User: The target is methylated-DNA--protein-cysteine methyltransferase from Teleostei.

Target sequence: MRRKALAMDEEAKPKLFRTGREMKRRRGGEGESQCTQKTISLQSPLGTIQVRGCEAGVHTIRLLMDVAPAERNDQGPGSCEVIDGSAGAGPELLRCVDWLRDYFRDPGAAGGPLLPRLHHPTLRGDSFSSRVLRTLLQEVRFGETVSYKRLAEMAGNPRAVRAVGGAMRRNPVPLVIPSHRVVPSSGPSGAYMGGRGNHLKVWLLAHERPGG

Starting antibody Fv, numbered sequentially along each chain: VH: EVQLQESGPSLVKPSQTLSLTCSVTGDSLSLFSWSWIRKFPGNKLEYMGYISYNGNTYYHPSLKSRISITRDTSKNQHYLQLSSVTTEDTATYYCANQGGEYWGEGTLVTVSA VL: DIVLTQSPATLSVTPGDSVSLSCRASQSVSNKLHWYQQKSHESPRLLIKYADMRVSGIPSRFSGSGSGTDFTLSINSVETEDFGMYFCQQSNSYPLTFGGGTKLEIK

Structure prediction before any mutation:
């Protein structure tokens, strides 16, 4: 695994809530459509972005960190474009592409496009990590930031600050769920993706700062 | 399975505020954006507006001065308020998720003196 | 506002007939045109997303086509359960809008 955002499978090994266990066990719902995943690759100011998901929704977003972030400026139109994989992609992956285009093209409009459905086990459960990620998605808007401690409070456990950090590292859909907006109470922007993505976090926070 | 249920009064007097609640139950944790749609007598549908995943709202321009869509994420509920109603607001009101995959059963609201 | 004009307003057919319902947009909506069915006393039911993507669980006799301003919903071999109202809806531009509907009824 390239980044800590995909380490959610380690958190799945502890006792699972019945919903997570039911996903693993497959019951009378054996007639469900098979979860066939497809990947769309996009070129972006942050380098290559891979969106992976199925007809039910987006599973993961990967920031490959394969090039240094581009200088942020008025080059936004078309700055996030499909390289590969859009043929035969379902509507949720296409919706995610549209969302990403708007995010990079017009920072102030990111809250307007339809949010793609999200279909990763961590996002469908009721664990504290799931609650943290959903709270972050719904309550911390473009251009805002929140401390780890404040997010723990908002998610219902003010003492669980380290668990918030874990949830940020294991975020399966960065950008859409804006873990880059979670910052330390003091000091600069803090770590991102286990430290390897710190330069991306700096770029993203600057991208969202007023004035562009 | 996701289920949506509208609740509120079925009769509202002109000039009052129509208030409806949509309660969402079932496996809905991956759904974040919610819409209100109404159907007038004569089978005309109007997309009234929606509340996006981050709380931003988008309203039909003809309703913008009278409509409010709000939410309570802890209760998994979202709400419609339509002020200063007239008999022309008589309709069946539906809540739905933004993509239109799940709809409530609808509730008929009659505006009459 | 993008106006969606559906035609015909009413379409009377015998079960087994194949039919096409038209939706024309006043300006391009790209592929962001969706089709709903609504039977009496029921909520709308999404049939087709993005012009031609059939929703899971919708019978294969339903298909969609078109792009830009002209869209078609086709029903091959209409069944008795298919009678009711059909609406197109665009999601390209605010406000989101519905067409006026086509009533599919038994001849």
């Amino acid at each position: 695994m390239r980044r800590k955002a995909l380490a959610m499978d380690e958190e799945a090994k502890p006792k699972l809530f019945r919903t997570g266990r039911e996903m693993k066990r497959r019951r009378g719902g054996e007639g469900e459509s098979q979860c066939t995943q497809k990947t769309i690759s996009l070129q972006s100011p942050l380098g290559t972005i891979q969106v992976r998901g199925c007809e039910a929704g987006v599973h993961t977003i990967r920031l490959l960190m394969d090039v240094a972030p581009a200088e942020r400026n008025d080059q936004g139109p078309g700055s996030c474009e499909v390289i590969d994989g859009s043929a035969g992609a379902g509507p949720e992956l296409l919706r995610c592409v549209d969302w990403l285009r708007d995010y990079f093209r017009d920072p102030g409009a990111a809250g307007g496009p339809l949010l793609p459905r999200l279909h990763h086990p961590t996002l469908r459960g009721d664990s504290f990590s799931s609650r943290v990620l959903r709270t972050l998605l719904q309550e911390v808007r473009f251009g805002e930031t929140v401390s780890y401690k404040r997010l723990a409070e908002m998610a219902g456990n003010p003492r669980a600050v380290r668990a918030v950090g874990g949830a940020m590292r294991r975020n399966p859909v960065p950008l859409v769920i804006p873990s880059h907006r979670v910052v330390p109470s003091s000091g600069p922007s803090g770590a991102y993706m286990g430290g390897r993505g710190n330069h991306l976090k700096v770029w993203l926070l600057a991208h969202e700062r007023p004035g562009g | 399975e996701v289920q949506l249920q509208e609740s509120g009064p079925s009769l509202v007097k002109p000039s009052q505020t129509l208030s409806l609640t949509c309660s969402v139950t079932g496996d809905s944790l991956s759904l974040f954006s919610w819409s209100w749609i109404r159907k007038f007598p004569g089978n005309k549908l109007e997309y009234m507006g929606y509340i996006s995943y981050n709380g931003n709202t988008y309203y039909h321009p003809s309703l913008k001065s009278r409509i409010s869509i709000t939410r309570d994420t802890s209760k998994n509920q979202h709400y419609l308020q339509l002020s200063s109603v007239t008999t022309e607001d008589t309709a069946t009101y539906y809540c739905a998720n933004q993509g239109g995959e799940y709809w409530g059963e609808g509730t008929l609201v009659t505006v009459s003196a | 506002d993008i106006v969606l004009t559906q035609s015909p307003a009413t379409l009377s057919v015998t079960p087994g007939d194949s039919v096409s319902l038209s939706c024309r947009a006043s300006q391009s909506v790209s592929n962001k045109l969706h089709w709903y069915q609504q039977k009496s006393h029921e909520s709308p039911r999404l049939l087709i997303k993005y012009a031609d993507m059939r929703v899971s669980g919708i019978p294969s006799r339903f298909s969609g086509s078109g792009s830009g301003t002209d869209f078609t919903l086709s029903i091959n071999s209409v069944e008795t359960e298919d009678f009711g109202m059909y609406f197109c809806q665009q999601s390209n531009s605010y406000p989101l809008t519905f067409g006026g509907g086509t009533k599919l009824e038994i001849k």

All structures and binding effects here are model predictions, and experiments might show something different.

The first trial is VH L31S, in CDR-H1, where the leucine rests against the target's Arg117. Tell me whether this variant gains or loses predicted affinity.

Model: It loses a great deal of predicted affinity, and no reliable binding pose emerges. A small polar serine may be unable to replace the leucine's bulk, though without a pose the cause is uncertain.

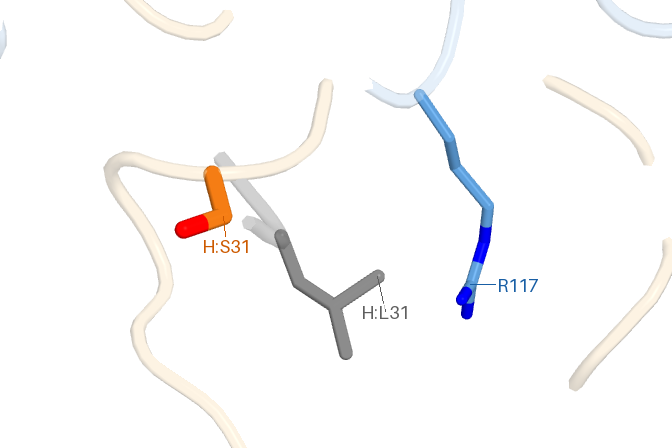
VH L31S beside target Arg117, with the old side chain gray, the new one orange and the target's residues blue. The close-ups each come from a single predicted structure, whose polar contacts are dashed; some don't hold up in repeat predictions, and the text doesn't count them.

User: In CDR-H2, VH Tyr53 hydrogen-bonds to the target's Trp99 and lies against Leu115 and Leu137. Is Y53L likely to strengthen binding?

Model: No, it is predicted to weaken it sharply, leaving no dependable pose. Leucine is hydrophobic, but it lacks the ring and hydroxyl that probably let tyrosine serve both the leucines and the tryptophan.

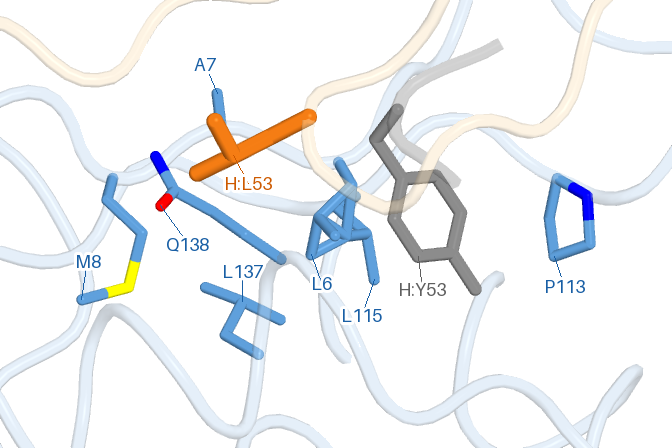
VH Y53L, with target residues including Pro113, Leu115, Leu137 and Gln138.

User: VH Leu29, in CDR-H1, touches the target's Arg134. Is L29Y predicted to strengthen or weaken binding?

Model: Neither; predicted binding stays about the same, so the baseline stands. The tyrosine keeps Arg134 and also reaches the target's Arg124, Gly125 and Asp126, while VH Tyr50 loses its hydrogen bond to the target's Gly112 backbone. There seems to be room for a ring, but no net benefit.

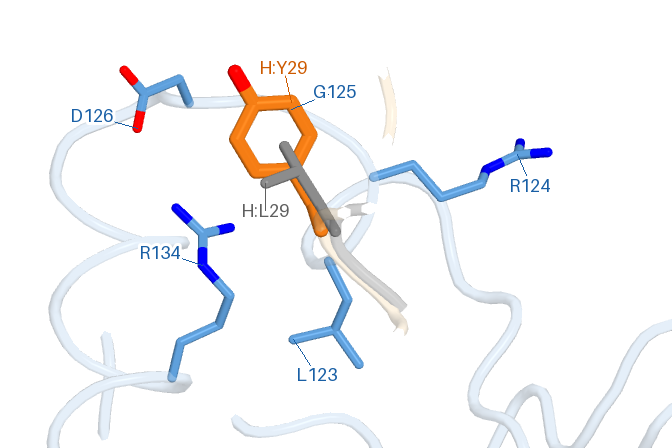
VH L29Y, with target Arg124, Gly125, Asp126 and Arg134.

User: VH Gln98, in CDR-H3, sits against the target's Leu114. What happens to affinity when Q98F is introduced?

Model: Predicted affinity falls. Phenylalanine touches the target's Pro113 as well as Leu114, and new contacts form elsewhere. However, VH Tyr50 loses its backbone hydrogen bond, and VL Lys32 loses its salt bridge to the target's Asp98. The bulky ring may gain local packing at the expense of polar contacts.

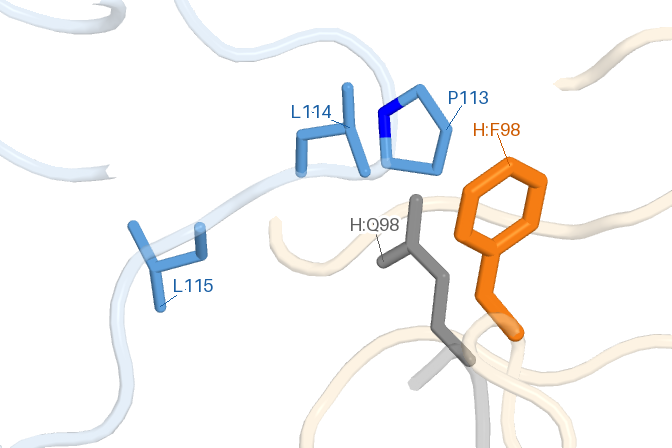
VH Q98F, with target Pro113, Leu114 and Leu115.

User: Back to VH Tyr53, with its bond to the target's Trp99 and its contacts with Leu115 and Leu137. Does Y53H gain or lose affinity?

Model: It loses heavily in the predictions. Histidine still meets both leucines, but the Trp99 bond is gone, and a new salt bridge from VH Glu101 to the target's Arg95 does not compensate. The shorter ring probably cannot reach as far as tyrosine's hydroxyl.

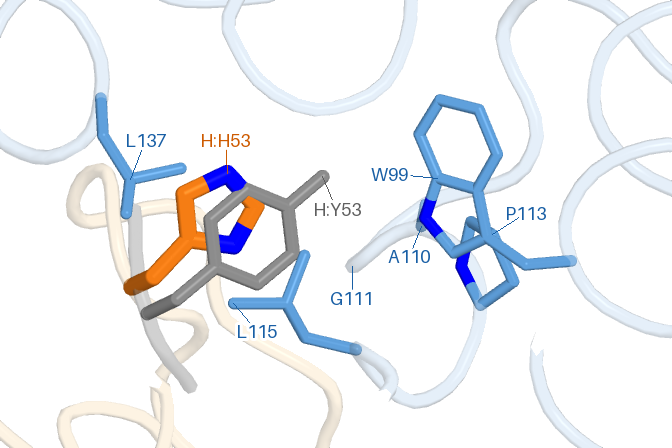
VH Y53H, with target residues including Trp99, Leu115 and Leu137.

User: VH Asn56, in CDR-H2, hydrogen-bonds to the target's Arg141. Is N56K likely to strengthen binding?

Model: Yes, the model predicts stronger binding, and N56K enters the baseline. Lysine gives up Arg141 and bonds to the backbone of the target's Gly108 instead. Its long, flexible side chain plausibly brings an amine to a carbonyl that asparagine cannot reach.

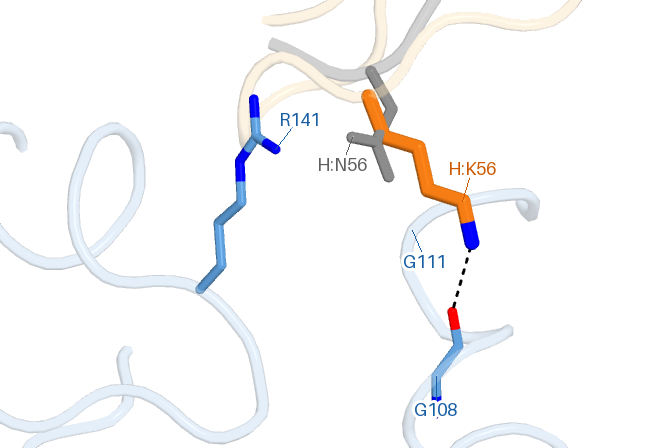
VH N56K, with target Gly108, Gly111 and Arg141.

User: On this baseline, VL Tyr50 in CDR-L2 leans on the target's Pro91 and Arg95. Is VL Y50F predicted to strengthen or weaken binding?

Model: It is predicted to weaken it. Phenylalanine keeps only Pro91, and the pose moves, separating VL Lys49 from that proline and VH Leu31 from the target's Arg117. The hydroxyl may help hold the ring beside the polar Arg95.

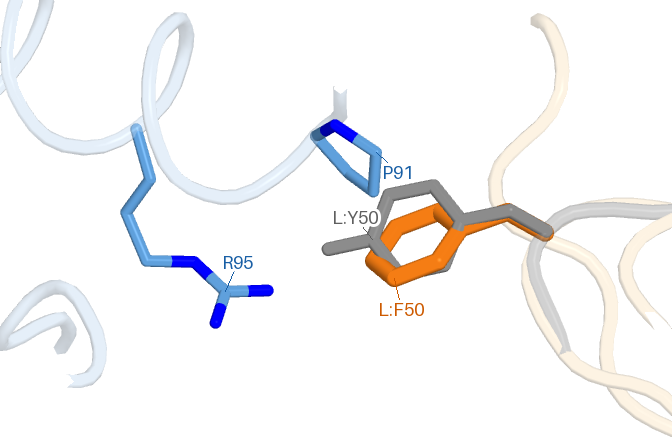
VL Y50F near target Pro91 and Arg95, with the old binder laid onto the new pose.

User: VH Tyr50, in CDR-H2, hydrogen-bonds to the backbone of the target's Gly112. What happens to affinity with VH Y50F?

Model: Predicted affinity rises, and this substitution joins N56K in the baseline. The pose shifts, and phenylalanine settles against the target's Pro113 and Leu114. VH Tyr58 and VL Tyr94 also meet Pro113, and VH Ser52 moves its hydrogen bond from the target's Gly111 backbone to that of Pro113. VH Lys56 loses its Gly108 bond. Removing the hydroxyl seems to let aromatic rings gather around this nonpolar stretch of loop.

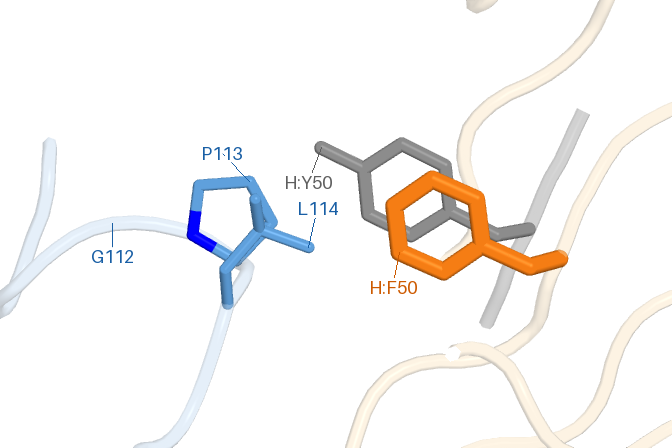
VH Y50F, with target Gly112, Pro113 and Leu114.

User: VH Tyr58, also in CDR-H2, now rests on the target's Pro113. Does Y58F gain or lose affinity?

Model: Neither; predicted affinity is essentially unchanged, and the baseline keeps tyrosine. Phenylalanine holds the same proline contact, although VL Tyr94 slips off the target's Leu114. The ring, more than the hydroxyl, appears to do the work.

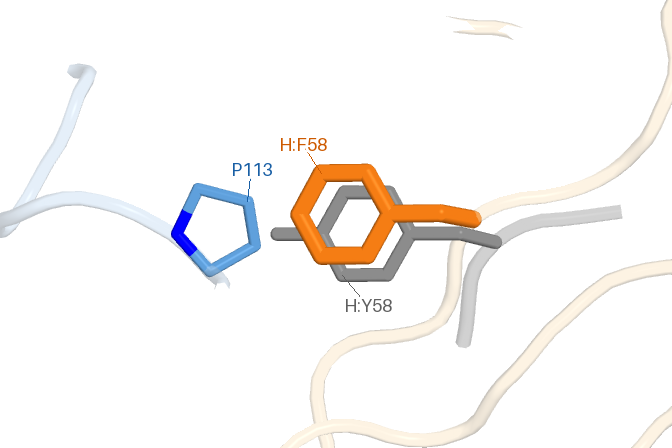
VH Y58F, with target Pro113.

User: VH Asn54, in the same loop, bonds through its backbone to the target's Arg141. Is N54Q likely to strengthen binding?

Model: No, it is predicted to weaken it. Glutamine keeps that bond, lies along Arg141 and adds hydrogen bonds to the target's backbone at Leu137 and Val140. But VH Ser52 loses the target's Pro113, VH Leu29 loses Asp126 and VL Tyr94 loses Leu114. The longer side chain may win its new bonds by unsettling the surrounding fit.

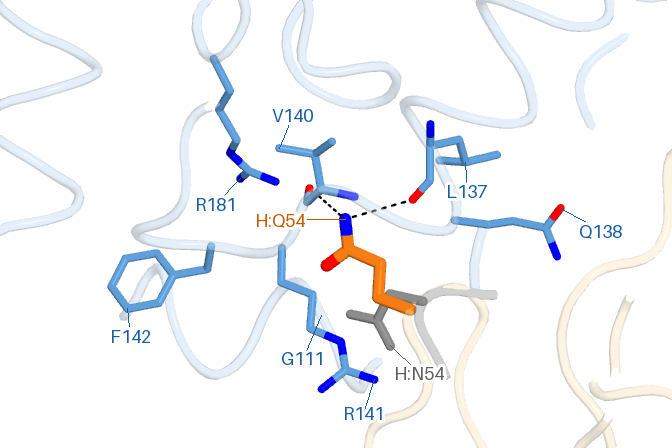
VH N54Q, with target residues including Leu137, Val140 and Arg141.

User: VH Tyr53 now bonds to the target's Ala110 backbone as well as Trp99, and still touches Leu115 and Leu137. On this baseline, is Y53L predicted to strengthen or weaken binding?

Model: It is predicted to weaken it severely, again with no trustworthy pose. Together with the histidine result, this suggests that the site needs tyrosine's combination of a broad ring and a far-reaching hydroxyl.

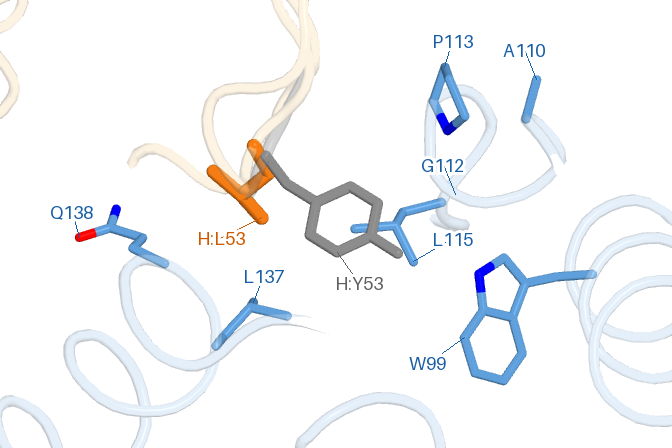
VH Y53L, with target residues including Trp99, Ala110, Leu115 and Leu137.

User: VH Gln98 still contacts the target's Leu114. What happens to affinity with Q98S?

Model: Predicted affinity falls. Serine makes no lasting contact with the target, the pose moves, and VL Tyr94 also leaves Leu114. Since phenylalanine fares poorly too, glutamine's intermediate size and flexibility may be what suits this spot.

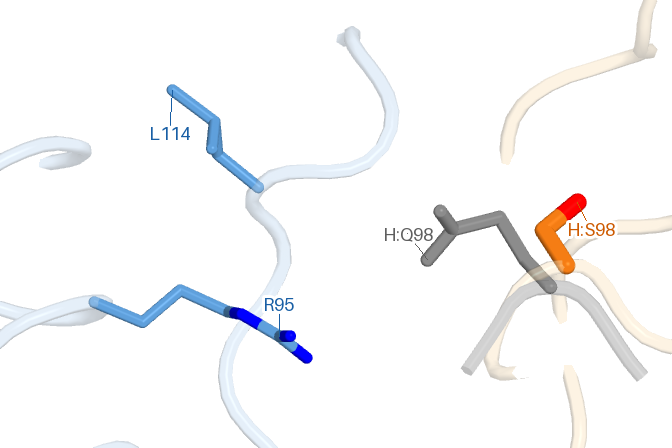
VH Q98S, with target Arg95 and Leu114.

User: VL Tyr50 now touches the target's Pro91 and hydrogen-bonds to Arg95. Does VL Y50I gain or lose affinity?

Model: The predicted loss is large. Isoleucine retains Pro91 but cannot bond to Arg95, and VL Tyr94 comes away from the target's Leu114. Phenylalanine's drop was milder, albeit on an earlier baseline, so both ring and hydroxyl probably contribute.

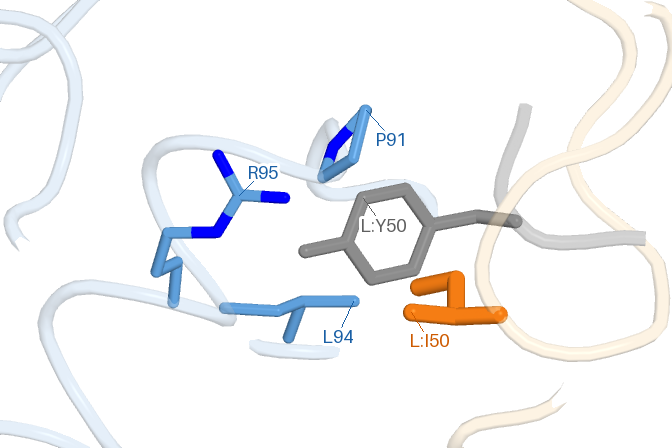
VL Y50I, with target Pro91, Leu94 and Arg95.

User: VH Phe32, in CDR-H1, nestles among the target's Leu115, Arg134, Leu137 and Gln138. Is F32Y likely to strengthen binding?

Model: No, weaker binding is predicted. Tyrosine touches the same residues, while VH Leu29 loses the target's Asp126 and VL Tyr94 loses Leu114. The local contacts do not explain the drop, though a hydroxyl may be awkward in this partly hydrophobic pocket.

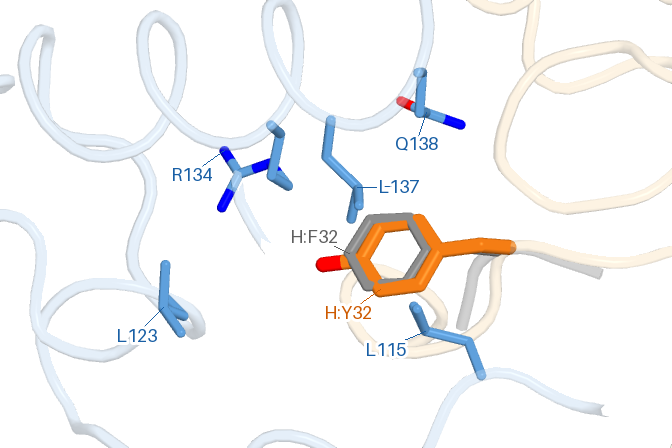
VH F32Y, with target residues including Leu115, Arg134, Leu137 and Gln138.

User: VH Leu31 now only grazes the target's Arg117. Is L31V predicted to strengthen or weaken binding?

Model: It is predicted to weaken it greatly. Valine has no stable target contact, the pose shifts, and VH Glu101 loses its salt bridge to Arg117, which VH Tyr102 bonds to instead. Leucine's faint contact hardly explains such a loss. Given the serine result, it may support the shape of CDR-H1.

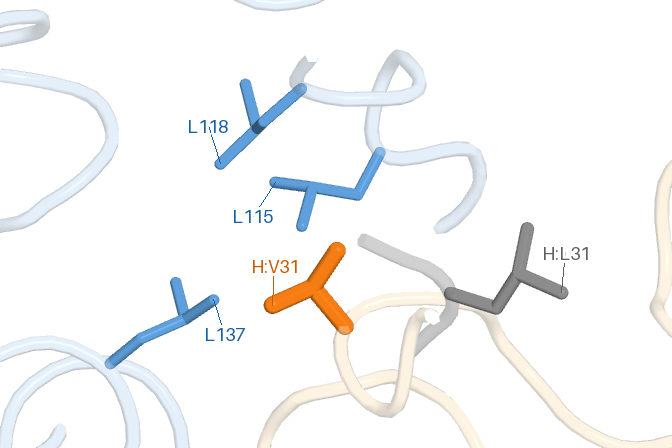
VH L31V near target Leu115, Leu118 and Leu137, with the old binder laid onto the new pose.

User: Which design comes out best, and what does this target want from a binder?

Model: The best design carries VH N56K and VH Y50F. It is predicted to bind better than the starting antibody, with a confidently modelled interface.

Its sequence: VH: EVQLQESGPSLVKPSQTLSLTCSVTGDSLSLFSWSWIRKFPGNKLEYMGFISYNGKTYYHPSLKSRISITRDTSKNQHYLQLSSVTTEDTATYYCANQGGEYWGEGTLVTVSA VL: DIVLTQSPATLSVTPGDSVSLSCRASQSVSNKLHWYQQKSHESPRLLIKYADMRVSGIPSRFSGSGSGTDFTLSINSVETEDFGMYFCQQSNSYPLTFGGGTKLEIK

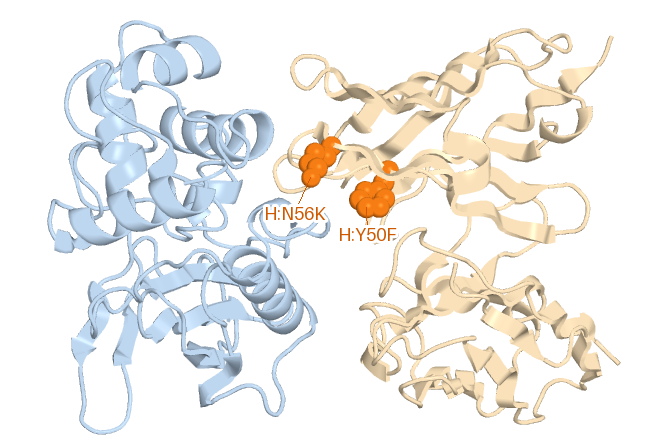
The final complex, with the target pale blue, the binder pale orange and the side chains that differ from the start as orange spheres.

The predictions favor aromatic rings around the target's Pro113, Leu114, Leu115 and Leu137, with hydroxyls chosen site by site. Phenylalanine is preferred at VH 32 and VH 50, and either ring serves at VH 58. Tyrosine is preferred where its hydroxyl has a partner: at VH 53, for the target's Trp99 and Ala110 backbone, and at VL 50, for Arg95.

They also favor leucine at VH 31, asparagine at VH 54 and glutamine at VH 98, while VH 29 accepts leucine or tyrosine. Lysine is favored at VH 56, although its Gly108 bond does not persist in the final pose. Salt bridges join VH Arg71 to the target's Glu139, VH Glu101 to Arg117 and VL Lys32 to Asp98, but no substitution tests them directly.

Above all, the predictions argue against replacing VH Tyr53, shrinking VH Leu31 or removing the ring at VL 50. They also caution against adding local contacts at the cost of the fit elsewhere.